# Antibody variants against a bacterial MazF family protein

The target is a bacterial protein annotated as a MazF family transcriptional regulator, and the sequence used here may be just one domain of it.

Target sequence: MSYSKYDIILVRYPFSDLSSSKVRPAIVINASHSSMDYFIVPLSSRTQNLLAGEFILKDWQSGGLNVESSVKRGIFTIESTLIIKKIGVLTSEDINTLEQSLKQWLGWQE

The binder is an antibody Fv, made of the variable domains of a heavy chain (HC) and a light chain (LC).

Starting sequences: VH: QVQLQESGPGLVKPSETLSLTCTVSGFSIKDYLWHWVRQAPGKGLEWLGVIYSSGRALYNTPFTSRLTISVDTSKNQFSLKLSSVTAADTAVYYCARENGDYFDHWGQGTLVTVSS VL: EIVLTQSPDFQSVTPKEKVTITCRASQSVYDFFHWYQQKPDQSPKLLIKHASELNSGIPSRFSGSGSGTDFTLTINSLEAEDAATYYCQQMYEMPSTFGQGTKLEIK

Structure prediction before any mutation:
């Protein structure tokens, strides 16, 4: 069970800002190794009222998503055991946008 | 071969705390998610909660005030404590391993009776 | 909470016949849905995962179908050893929930 950077995955995790735990899509933002921990960014079908650096995926369909999806502000650490499966990979265009958002959120090059 | 075994007292007095331990052999407890499920005599299965290897737990809503699930990675065990028990807590208690999103291994179950 | 409703609650069946058990979810659980068999005085045993994927070691007379809200477990040629209670489970959303069970009895 190994996932690569920019894989789109399904997880079931009770994020601190959520009242329940259901299966949700997320993007892997680090390469996983023997530690089995991943850094992820959540995806959501809520595409209105985006915060700074949040954006709507240009090609969510080829990434395995069934609905228009936005990248949400937040970086979470999860155990690999919480990953149900991979459903796709981000396209190069969406990777470029995400990398800009990560830099903005982390305060790099600003 | 993966084996799960529940252990603990079979009889608990009302208002006291029910305490059970699941001992895991064949795999490291860190590699999976671990659940408690119970079944009252003649009734269906009731999900109680899940414990992650990090020690974070998630409980079924009716039990959030009374239930604690914990993990001891050095002993390859996870445990259940249910406080303030009544006769309604009489059940067979199962531990189970989650693999992906299904329970592929179950313990044999242990009956806990709540009685004066 | 996602409620799973099984049908029937009880069925008395003849060996070699086809048996169908249904489970309906109160909202979509996609295919994060599983079937378990529990024989008397035993622990539950995983039969079918992800609605239709037969678990290793389970006889091919068992099959599952459905997605979303409506799911079916089928036993194509019932054996005497299939007398048990069958439970559906959803793992889409916590708390996980089970159906109330379907008890099969052999005539």
């Amino acid at each position: 069970m190994s996932y690569s950077k920019y894989d789109i995955i399904l997880v079931r995790y009770p994020f601190s800002d959520l009242s329940s735990s259901k299966v949700r899509p997320a993007i892997v933002i680090n390469a996983s190794h023997s530690s089995m921990d991943y850094f992820i960014v959540p995806l959501s079908s809520r595409t209105q009222n985006l915060l700074a650096g949040e954006f709507i995926l240009k090609d969510w369909q080829s990434g395995g998503l069934n609905v228009e999806s936005s990248v949400k502000r937040g970086i979470f650490t999860i155990e690999s055991t919480l990953i149900i499966k991979k459903i796709g990979v981000l396209t190069s265009e969406d990777i470029n946008t995400l990398e800009q958002s990560l830099k903005q959120w982390l305060g790099w090059q600003e | 071969q993966v084996q799960l075994q529940e252990s603990g007292p079979g009889l608990v007095k009302p208002s006291e705390t029910l305490s059970l331990t699941c001992t895991v052999s064949g795999f490291s407890i860190k590699d999976y998610l671990w659940h408690w499920v119970r079944q009252a005599p003649g009734k269906g299965l009731e999900w109680l909660g899940v414990i992650y290897s990090s020690g974070r737990a998630l409980y079924n809503t009716p039990f959030t005030s009374r239930l604690t699930i914990s993990v001891d990675t050095s002993k390859n065990q996870f445990s259940l404590k249910l406080s303030s028990v009544t006769a309604a807590d009489t059940a067979v208690y199962y531990c189970a391993r989650e693999n992906g999103d299904y329970f592929d291994h179950w313990g044999q179950g242990t009956l806990v009776t709540v009685s004066s | 909470e996602i409620v799973l409703t099984q049908s029937p609650d009880f069925q008395s069946v003849t060996p070699k016949e086809k048996v169908t058990i249904t489970c309906r979810a109160s909202q979509s659980v996609y295919d994060f849905f599983h079937w378990y068999q529990q024989k008397p005085d035993q622990s539950p045993k995983l039969l079918i995962k992800h609605a239709s994927e037969l678990n290793s070691g389970i006889p091919s007379r068992f099959s599952g179908s459905g997605s979303g809200t409506d799911f079916t477990l089928t036993i194509n040629s019932l054996e005497a050893e299939d007398a048990a209670t069958y439970y559906c489970q959803q793992m889409y959303e916590m708390p996980s929930t089970f159906g109330q069970g379907t008890k099969l009895e052999i005539k």

The site on the target spans strand residues Leu10, Arg12, Pro14, Ser21, Lys22, Val23, Glu79 and Ile84, a loop from Asp17 to Ser20, and helical Thr81 and Leu82. Antibody residues are marked HC or LC and numbered sequentially along each chain, without an antibody numbering scheme. All structures and changes in binding described here are computational predictions, not laboratory observations.

Each round mutates the parent sequence, meaning the best design so far, and is judged against it.

## Round 1: LC Met91Ile and LC Tyr92Gln

With LC Met91Ile and LC Tyr92Gln, the modelled interface deteriorates sharply. In the parent's CDR-L3, LC Met91 hydrogen bonds through its backbone to target Arg12, while LC Tyr92 lies against target Lys22 and Val23 and pairs backbones with the latter. The variant cannot be placed reliably on the target, so its contacts are unknown and neither mutation can be singled out.

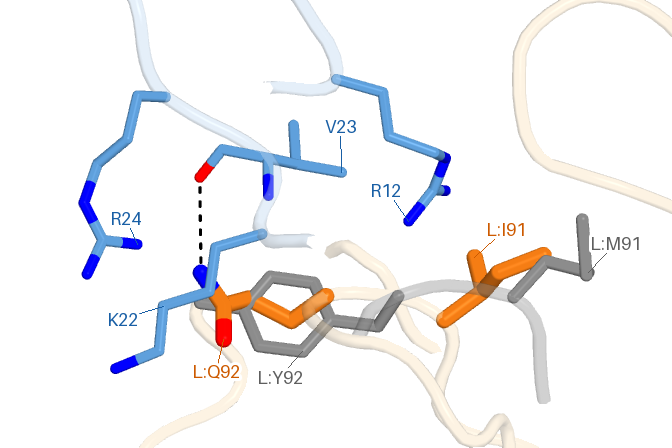
LC Met91Ile and LC Tyr92Gln near target Arg12, Lys22 and Val23, with old side chains gray, new ones orange and target residues blue. Here and below, any dashes link polar atoms that lie close in one sampled model; some don't hold up in repeat predictions, and the text doesn't count them.

## Round 2: HC Tyr52His and LC Phe32Met

Pairing HC Tyr52His with LC Phe32Met makes the modelled interface deteriorate greatly. HC Tyr52 in CDR-H2 originally rests on target Pro14 and Leu82, and LC Phe32 in CDR-L1 covers target Leu10, Val23 and Ile84. No dependable binding arrangement emerges for the variant. Poorer coverage of either hydrophobic patch is a plausible cause.

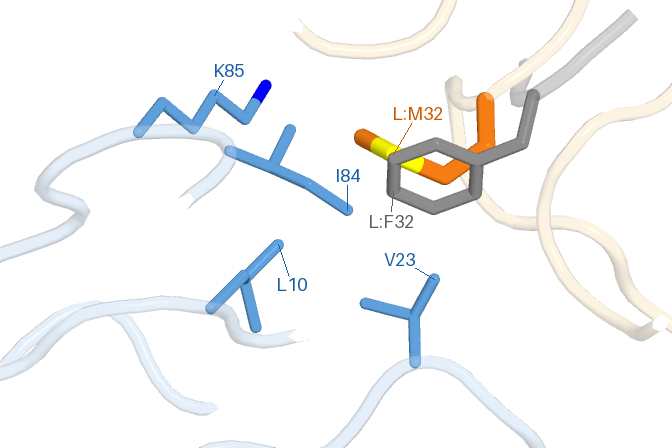
LC Phe32Met beside target Leu10, Val23, Ile84 and Lys85.

## Round 3: HC Asp101Phe and LC Met94Ser

HC Asp101Phe and LC Met94Ser bring a large deterioration in the modelled interface. In the parent, HC Asp101 of CDR-H3 only grazes target Arg12, whereas LC Met94 packs against it and shares a backbone hydrogen bond with target Ser21. Serine may be too short for that packing, and phenylalanine removes a negative charge near the arginine, but the variant's placement is too uncertain to tell.

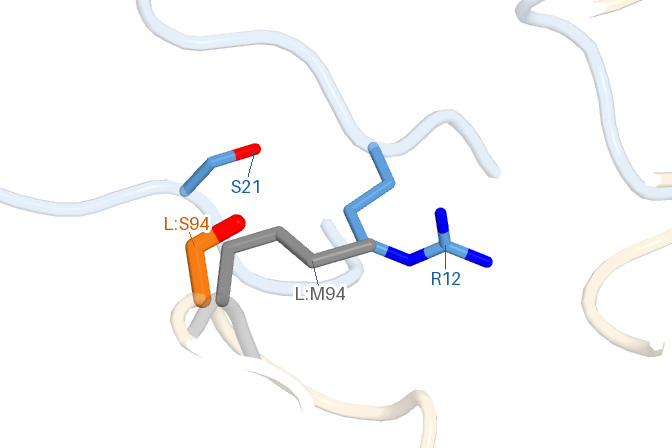
LC Met94Ser with target Arg12 and Ser21, the variant overlaid on the parent's pose.

## Round 4: HC Gly100Pro and LC Met94Tyr

With HC Gly100Pro and LC Met94Tyr, the modelled interface improves greatly. LC Tyr94 keeps the packing on target Arg12 and the backbone bond to target Ser21, and adds a hydrogen bond to the former and packing on the latter. An aromatic ring offers a broad surface for an arginine to lie against.

HC Gly100 brushes target Arg12 and Ile84, and proline brushes only Ile84, so any benefit from it may come from stiffening CDR-H3. Elsewhere, HC Glu98 gains packing on target Arg12, and HC Leu58 on target Ser20. The credit cannot be divided, and both mutations enter the parent sequence.

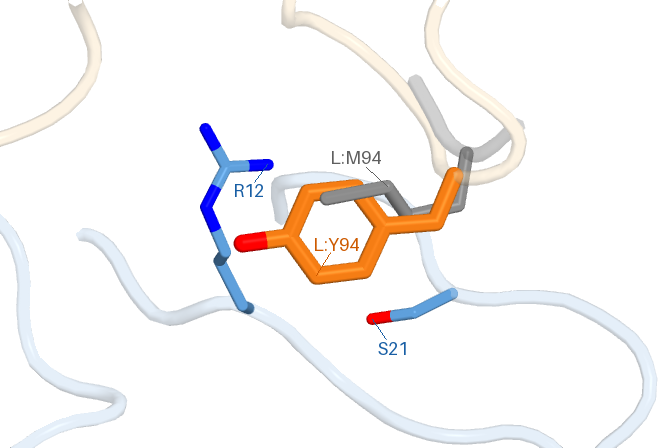
LC Met94Tyr beside target Arg12 and Ser21.

## Round 5: HC Ser53Gln and HC Asp101Met

After HC Ser53Gln and HC Asp101Met, the modelled interface deteriorates severely. In the current parent, HC Ser53 hydrogen bonds to target Glu79 through both backbone and side chain, and HC Asp101 leans on target Ile84. The longer replacements may not fit, though there is no trustworthy arrangement of the variant to check.

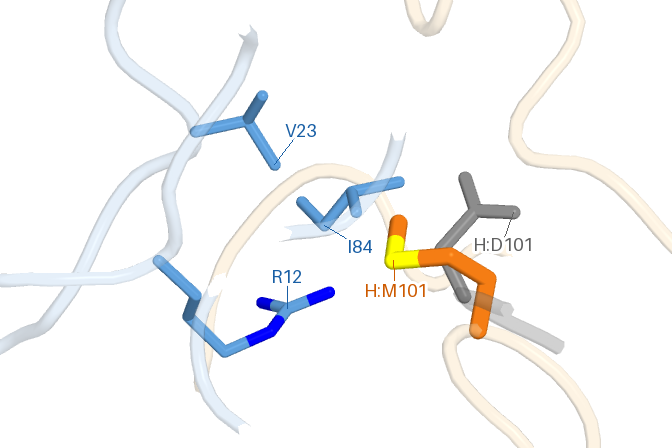
HC Asp101Met with target Arg12, Val23 and Ile84.

## Round 6: HC Ser53Leu and LC Pro95Glu

Combining HC Ser53Leu and LC Pro95Glu causes the modelled interface to deteriorate steeply. Leucine lacks the hydroxyl that HC Ser53 offers target Glu79. LC Pro95 sits against target Ser20, and its ring may also hold CDR-L3 in shape. Either loss could matter, but how this variant docks is unresolved.

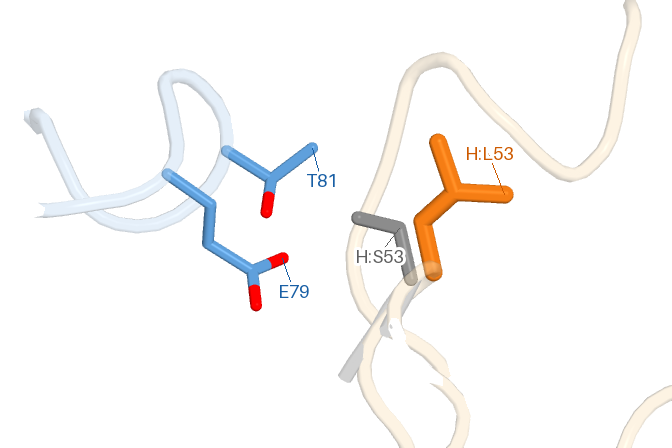
HC Ser53Leu near target Glu79 and Thr81, superimposed on the parent's pose.

## Round 7: HC Tyr32Thr and LC Tyr92His

When HC Tyr32Thr accompanies LC Tyr92His, the modelled interface deteriorates by a wide margin. LC His92 keeps the backbone bond to target Val23 but loses tyrosine's packing on target Lys22 and Val23. In CDR-H1, the change to HC Thr32 removes a faint contact with target Thr81.

LC Glu93 gains a salt bridge to target Lys22, while HC Ser54 loses its hydrogen bond to target Glu79. The lost packing may well matter, although this pair does not isolate it.

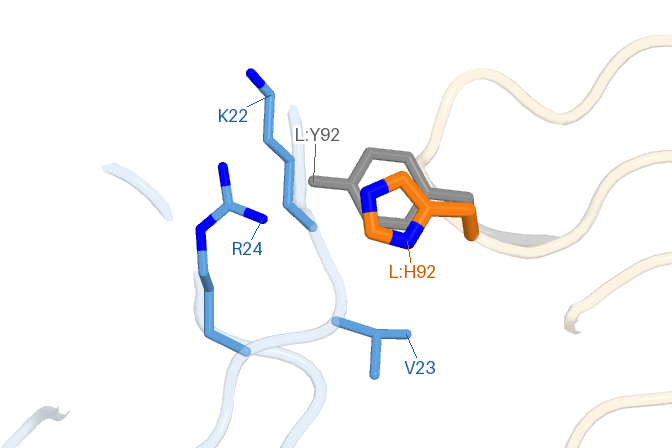
LC Tyr92His alongside target Lys22, Val23 and Arg24.

## Round 8: HC Ser53Tyr and LC Pro95Gln

HC Ser53Tyr with LC Pro95Gln produces a major deterioration of the modelled interface. The parent's contacts with target Glu79 and Ser20 are again at stake, and the variant has no reliable placement. Glutamine, leucine and tyrosine all fare badly at HC position 53, which suggests limited room, but each arrives with a second mutation.

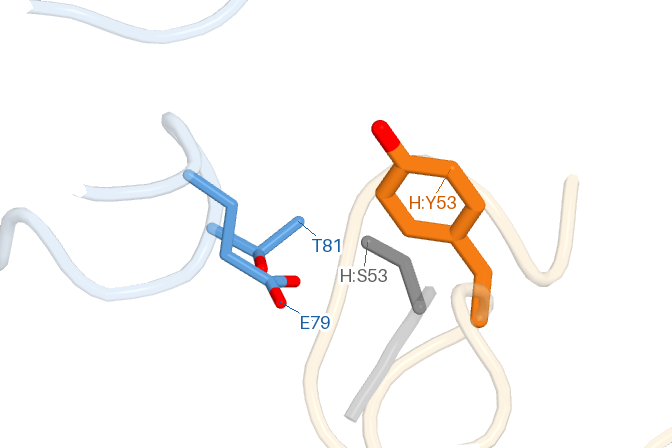
HC Ser53Tyr near target Glu79 and Thr81, laid over the parent's pose.

## Round 9: HC Leu58Tyr and LC Met91Thr

Under HC Leu58Tyr and LC Met91Thr, the modelled interface deteriorates heavily. HC Leu58 lies along target Leu18, Ser19 and Ser20, whereas tyrosine merely skims target Phe15 and Ser21. LC Thr91 preserves the backbone bond to target Arg12.

LC Asp31 gains a salt bridge to target Lys85 and LC Phe32 gains packing on target Ile84. However, HC Ser54 loses its bond to target Glu79, and HC Arg56 and HC Glu98 stop packing on target Leu18 and Arg12, respectively. The bulky ring may be unseating the heavy chain.

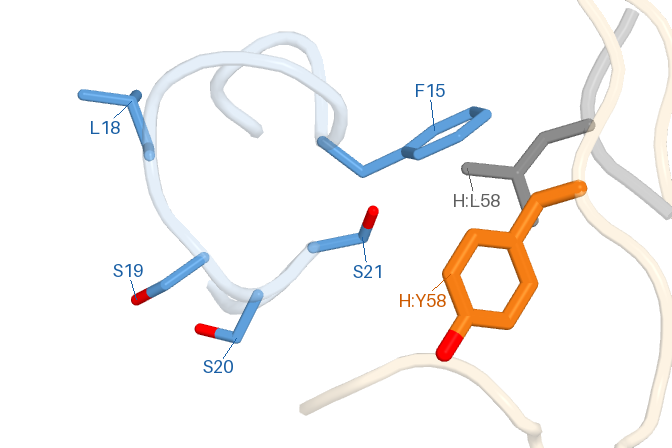
HC Leu58Tyr with target Phe15 and Leu18 through Ser21.

## Round 10: HC Arg56Asp and HC Asp101Ile

Introducing HC Arg56Asp and HC Asp101Ile makes the modelled interface deteriorate sharply. HC Ile101 packs against target Ile84 as aspartate does, but HC Asp56 gives up arginine's contact with target Leu18. HC Tyr52 gains packing on target Pro14, while the HC Ser54 bond to target Glu79 and the HC Glu98 packing on target Arg12 disappear. One possibility is that the new acid in CDR-H2 repels target Glu79.

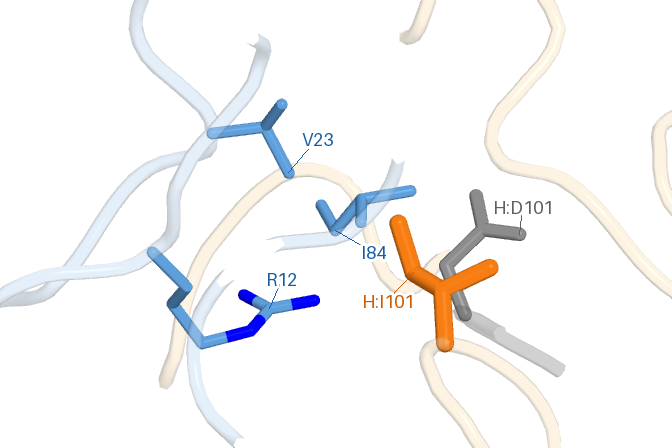
HC Asp101Ile with target Arg12, Val23 and Ile84.

## Round 11: HC Tyr52Leu and HC Leu58Gly

After HC Tyr52Leu and HC Leu58Gly, the modelled interface improves. Where HC Tyr52 packs only on target Leu82, leucine also reaches target Leu18 and Glu79. HC Gly58 gives up most contact with the target loop, yet HC Val50 now meets target Leu18 and the HC Tyr59 backbone bonds to target Ser19. Smaller side chains may let that loop settle closer.

The gain comes despite losing a hydrogen bond from HC Ser53 to target Glu79, along with packing by HC Glu98 on target Arg12 and by LC Tyr94 on target Ser21. Both mutations join the parent sequence.

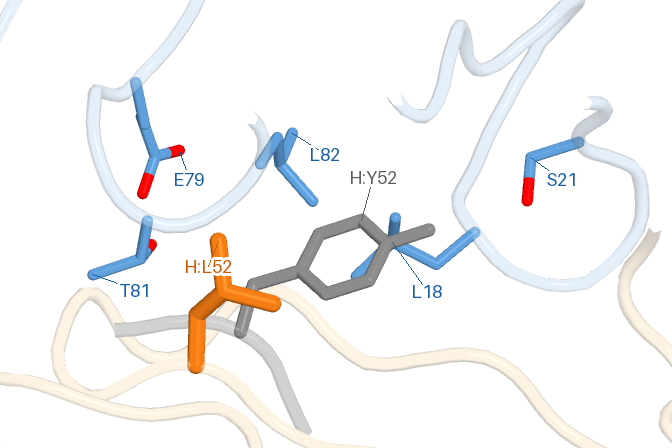
HC Tyr52Leu among target Leu18, Glu79 and Leu82.

## Round 12: HC Glu98Met and HC Pro100Ser

HC Glu98Met and HC Pro100Ser lead the modelled interface to deteriorate greatly. Uncharged methionine cannot keep the salt bridge from HC Glu98 to target Arg12 and finds no lasting contact. HC Ser100 bonds to the backbone of target Ile84, and HC Leu33 gains packing on target Thr81. These additions apparently cannot offset losing the charge pair, the proline, or both.

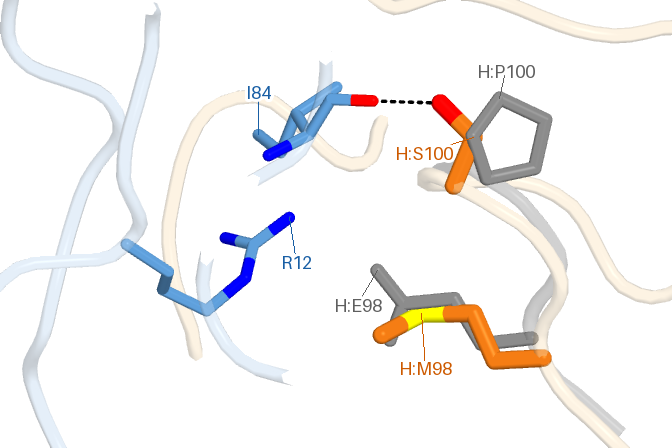
HC Glu98Met and HC Pro100Ser with target Arg12 and Ile84.

## Round 13: HC Asp31Arg and HC Pro100His

With HC Asp31Arg and HC Pro100His, the modelled interface deteriorates. HC Arg31 stays peripheral, grazing target Met1 as well as Thr81. HC His100 replaces proline's light touch on target Ile84 with packing and a hydrogen bond to its backbone, while HC Asp101 loses its own packing there. The contacts do not clearly explain the outcome, though proline's rigidity may be missed.

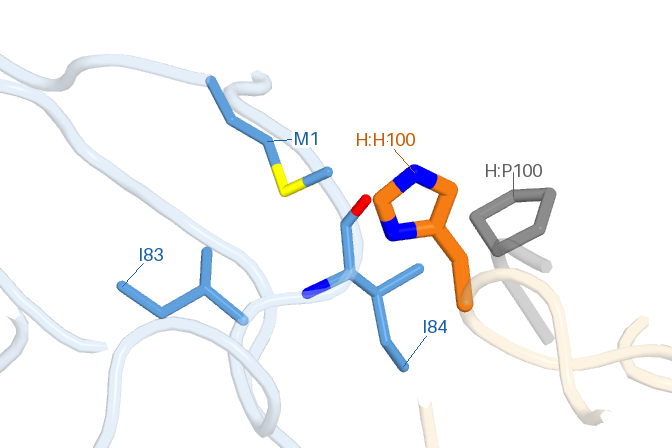
HC Pro100His near target Met1, Ile83 and Ile84.

## Round 14: LC Asn55Gln and LC Tyr94Phe

LC Asn55Gln and LC Tyr94Phe leave the modelled interface essentially unchanged, and the parent sequence stays. LC position 55, in CDR-L2, makes no persistent target contact either way. LC Phe94 loses the hydrogen bond to target Arg12 but retains packing on target Arg12 and Leu18 and the backbone bond to target Ser21. This suggests that the ring matters more than its hydroxyl.

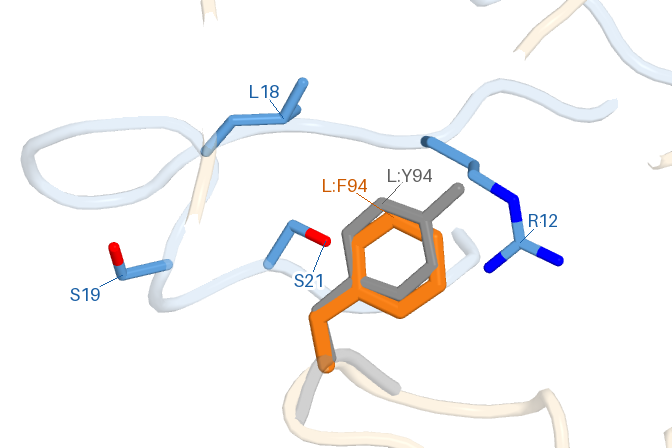
LC Tyr94Phe with target Arg12, Leu18, Ser19 and Ser21.

## Round 15: HC Lys30Ser and HC Glu98Met

When HC Lys30Ser is paired with HC Glu98Met, the modelled interface deteriorates severely. HC position 30 only brushes target Thr81 before and after, while HC Met98 trades the salt bridge with target Arg12 for a glancing contact. LC Tyr94 also loses its bond to that arginine, and HC Asp101 its packing on target Ile84. Both variants carrying HC Glu98Met fare far worse, which points to the salt bridge without isolating it.

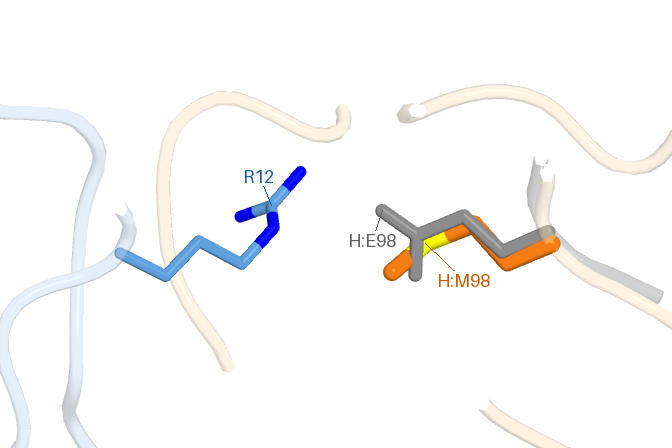
HC Glu98Met beside target Arg12.

## The best design and what the target wants

The best design comes from round 11 and carries HC Tyr52Leu, HC Leu58Gly, HC Gly100Pro and LC Met94Tyr. Its interface is confidently predicted and, as modelled, far better than the starting one.

Final sequences: VH: QVQLQESGPGLVKPSETLSLTCTVSGFSIKDYLWHWVRQAPGKGLEWLGVILSSGRAGYNTPFTSRLTISVDTSKNQFSLKLSSVTAADTAVYYCARENPDYFDHWGQGTLVTVSS VL: EIVLTQSPDFQSVTPKEKVTITCRASQSVYDFFHWYQQKPDQSPKLLIKHASELNSGIPSRFSGSGSGTDFTLTINSLEAEDAATYYCQQMYEYPSTFGQGTKLEIK

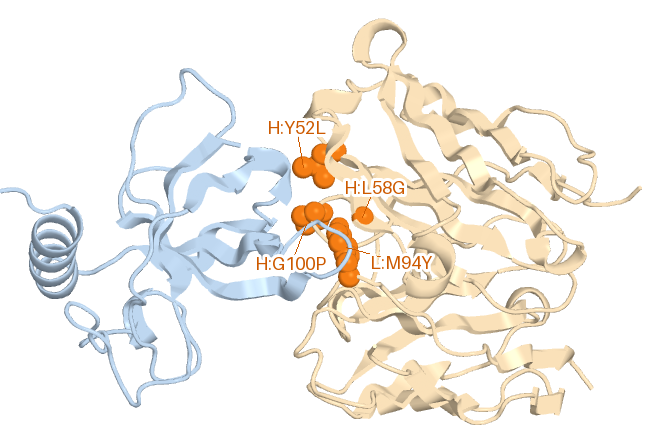
The whole final complex, with the target pale blue, the binder pale orange and side chains that differ from the start as orange spheres.

The predictions favor surrounding target Arg12 with an acid at HC 98, an aromatic ring at LC 94 and the backbone of LC Met91. They also favor keeping the rings of LC Phe32 and LC Tyr92 over the patch around target Val23, with CDR-L3 backbone bonds to target Ser21 and Val23.

On the heavy chain, they favor aliphatic side chains at HC 33, 50 and 52 against target Leu18 and Leu82, with glycine at HC 58 accompanying HC Leu52. HC Ser54 and HC Arg56 supply a hydroxyl and a positive charge for target Glu79, while HC Pro100 and HC Asp101 sit beside target Ile84.

The predictions disfavor variants with larger residues at HC 53 or 58, an acid at HC 56, methionine at HC 98, hydrophobic residues at HC 101, or replacements for LC Pro95 or HC Pro100. Because every mutation is tested in a pair, each of these preferences remains an inference.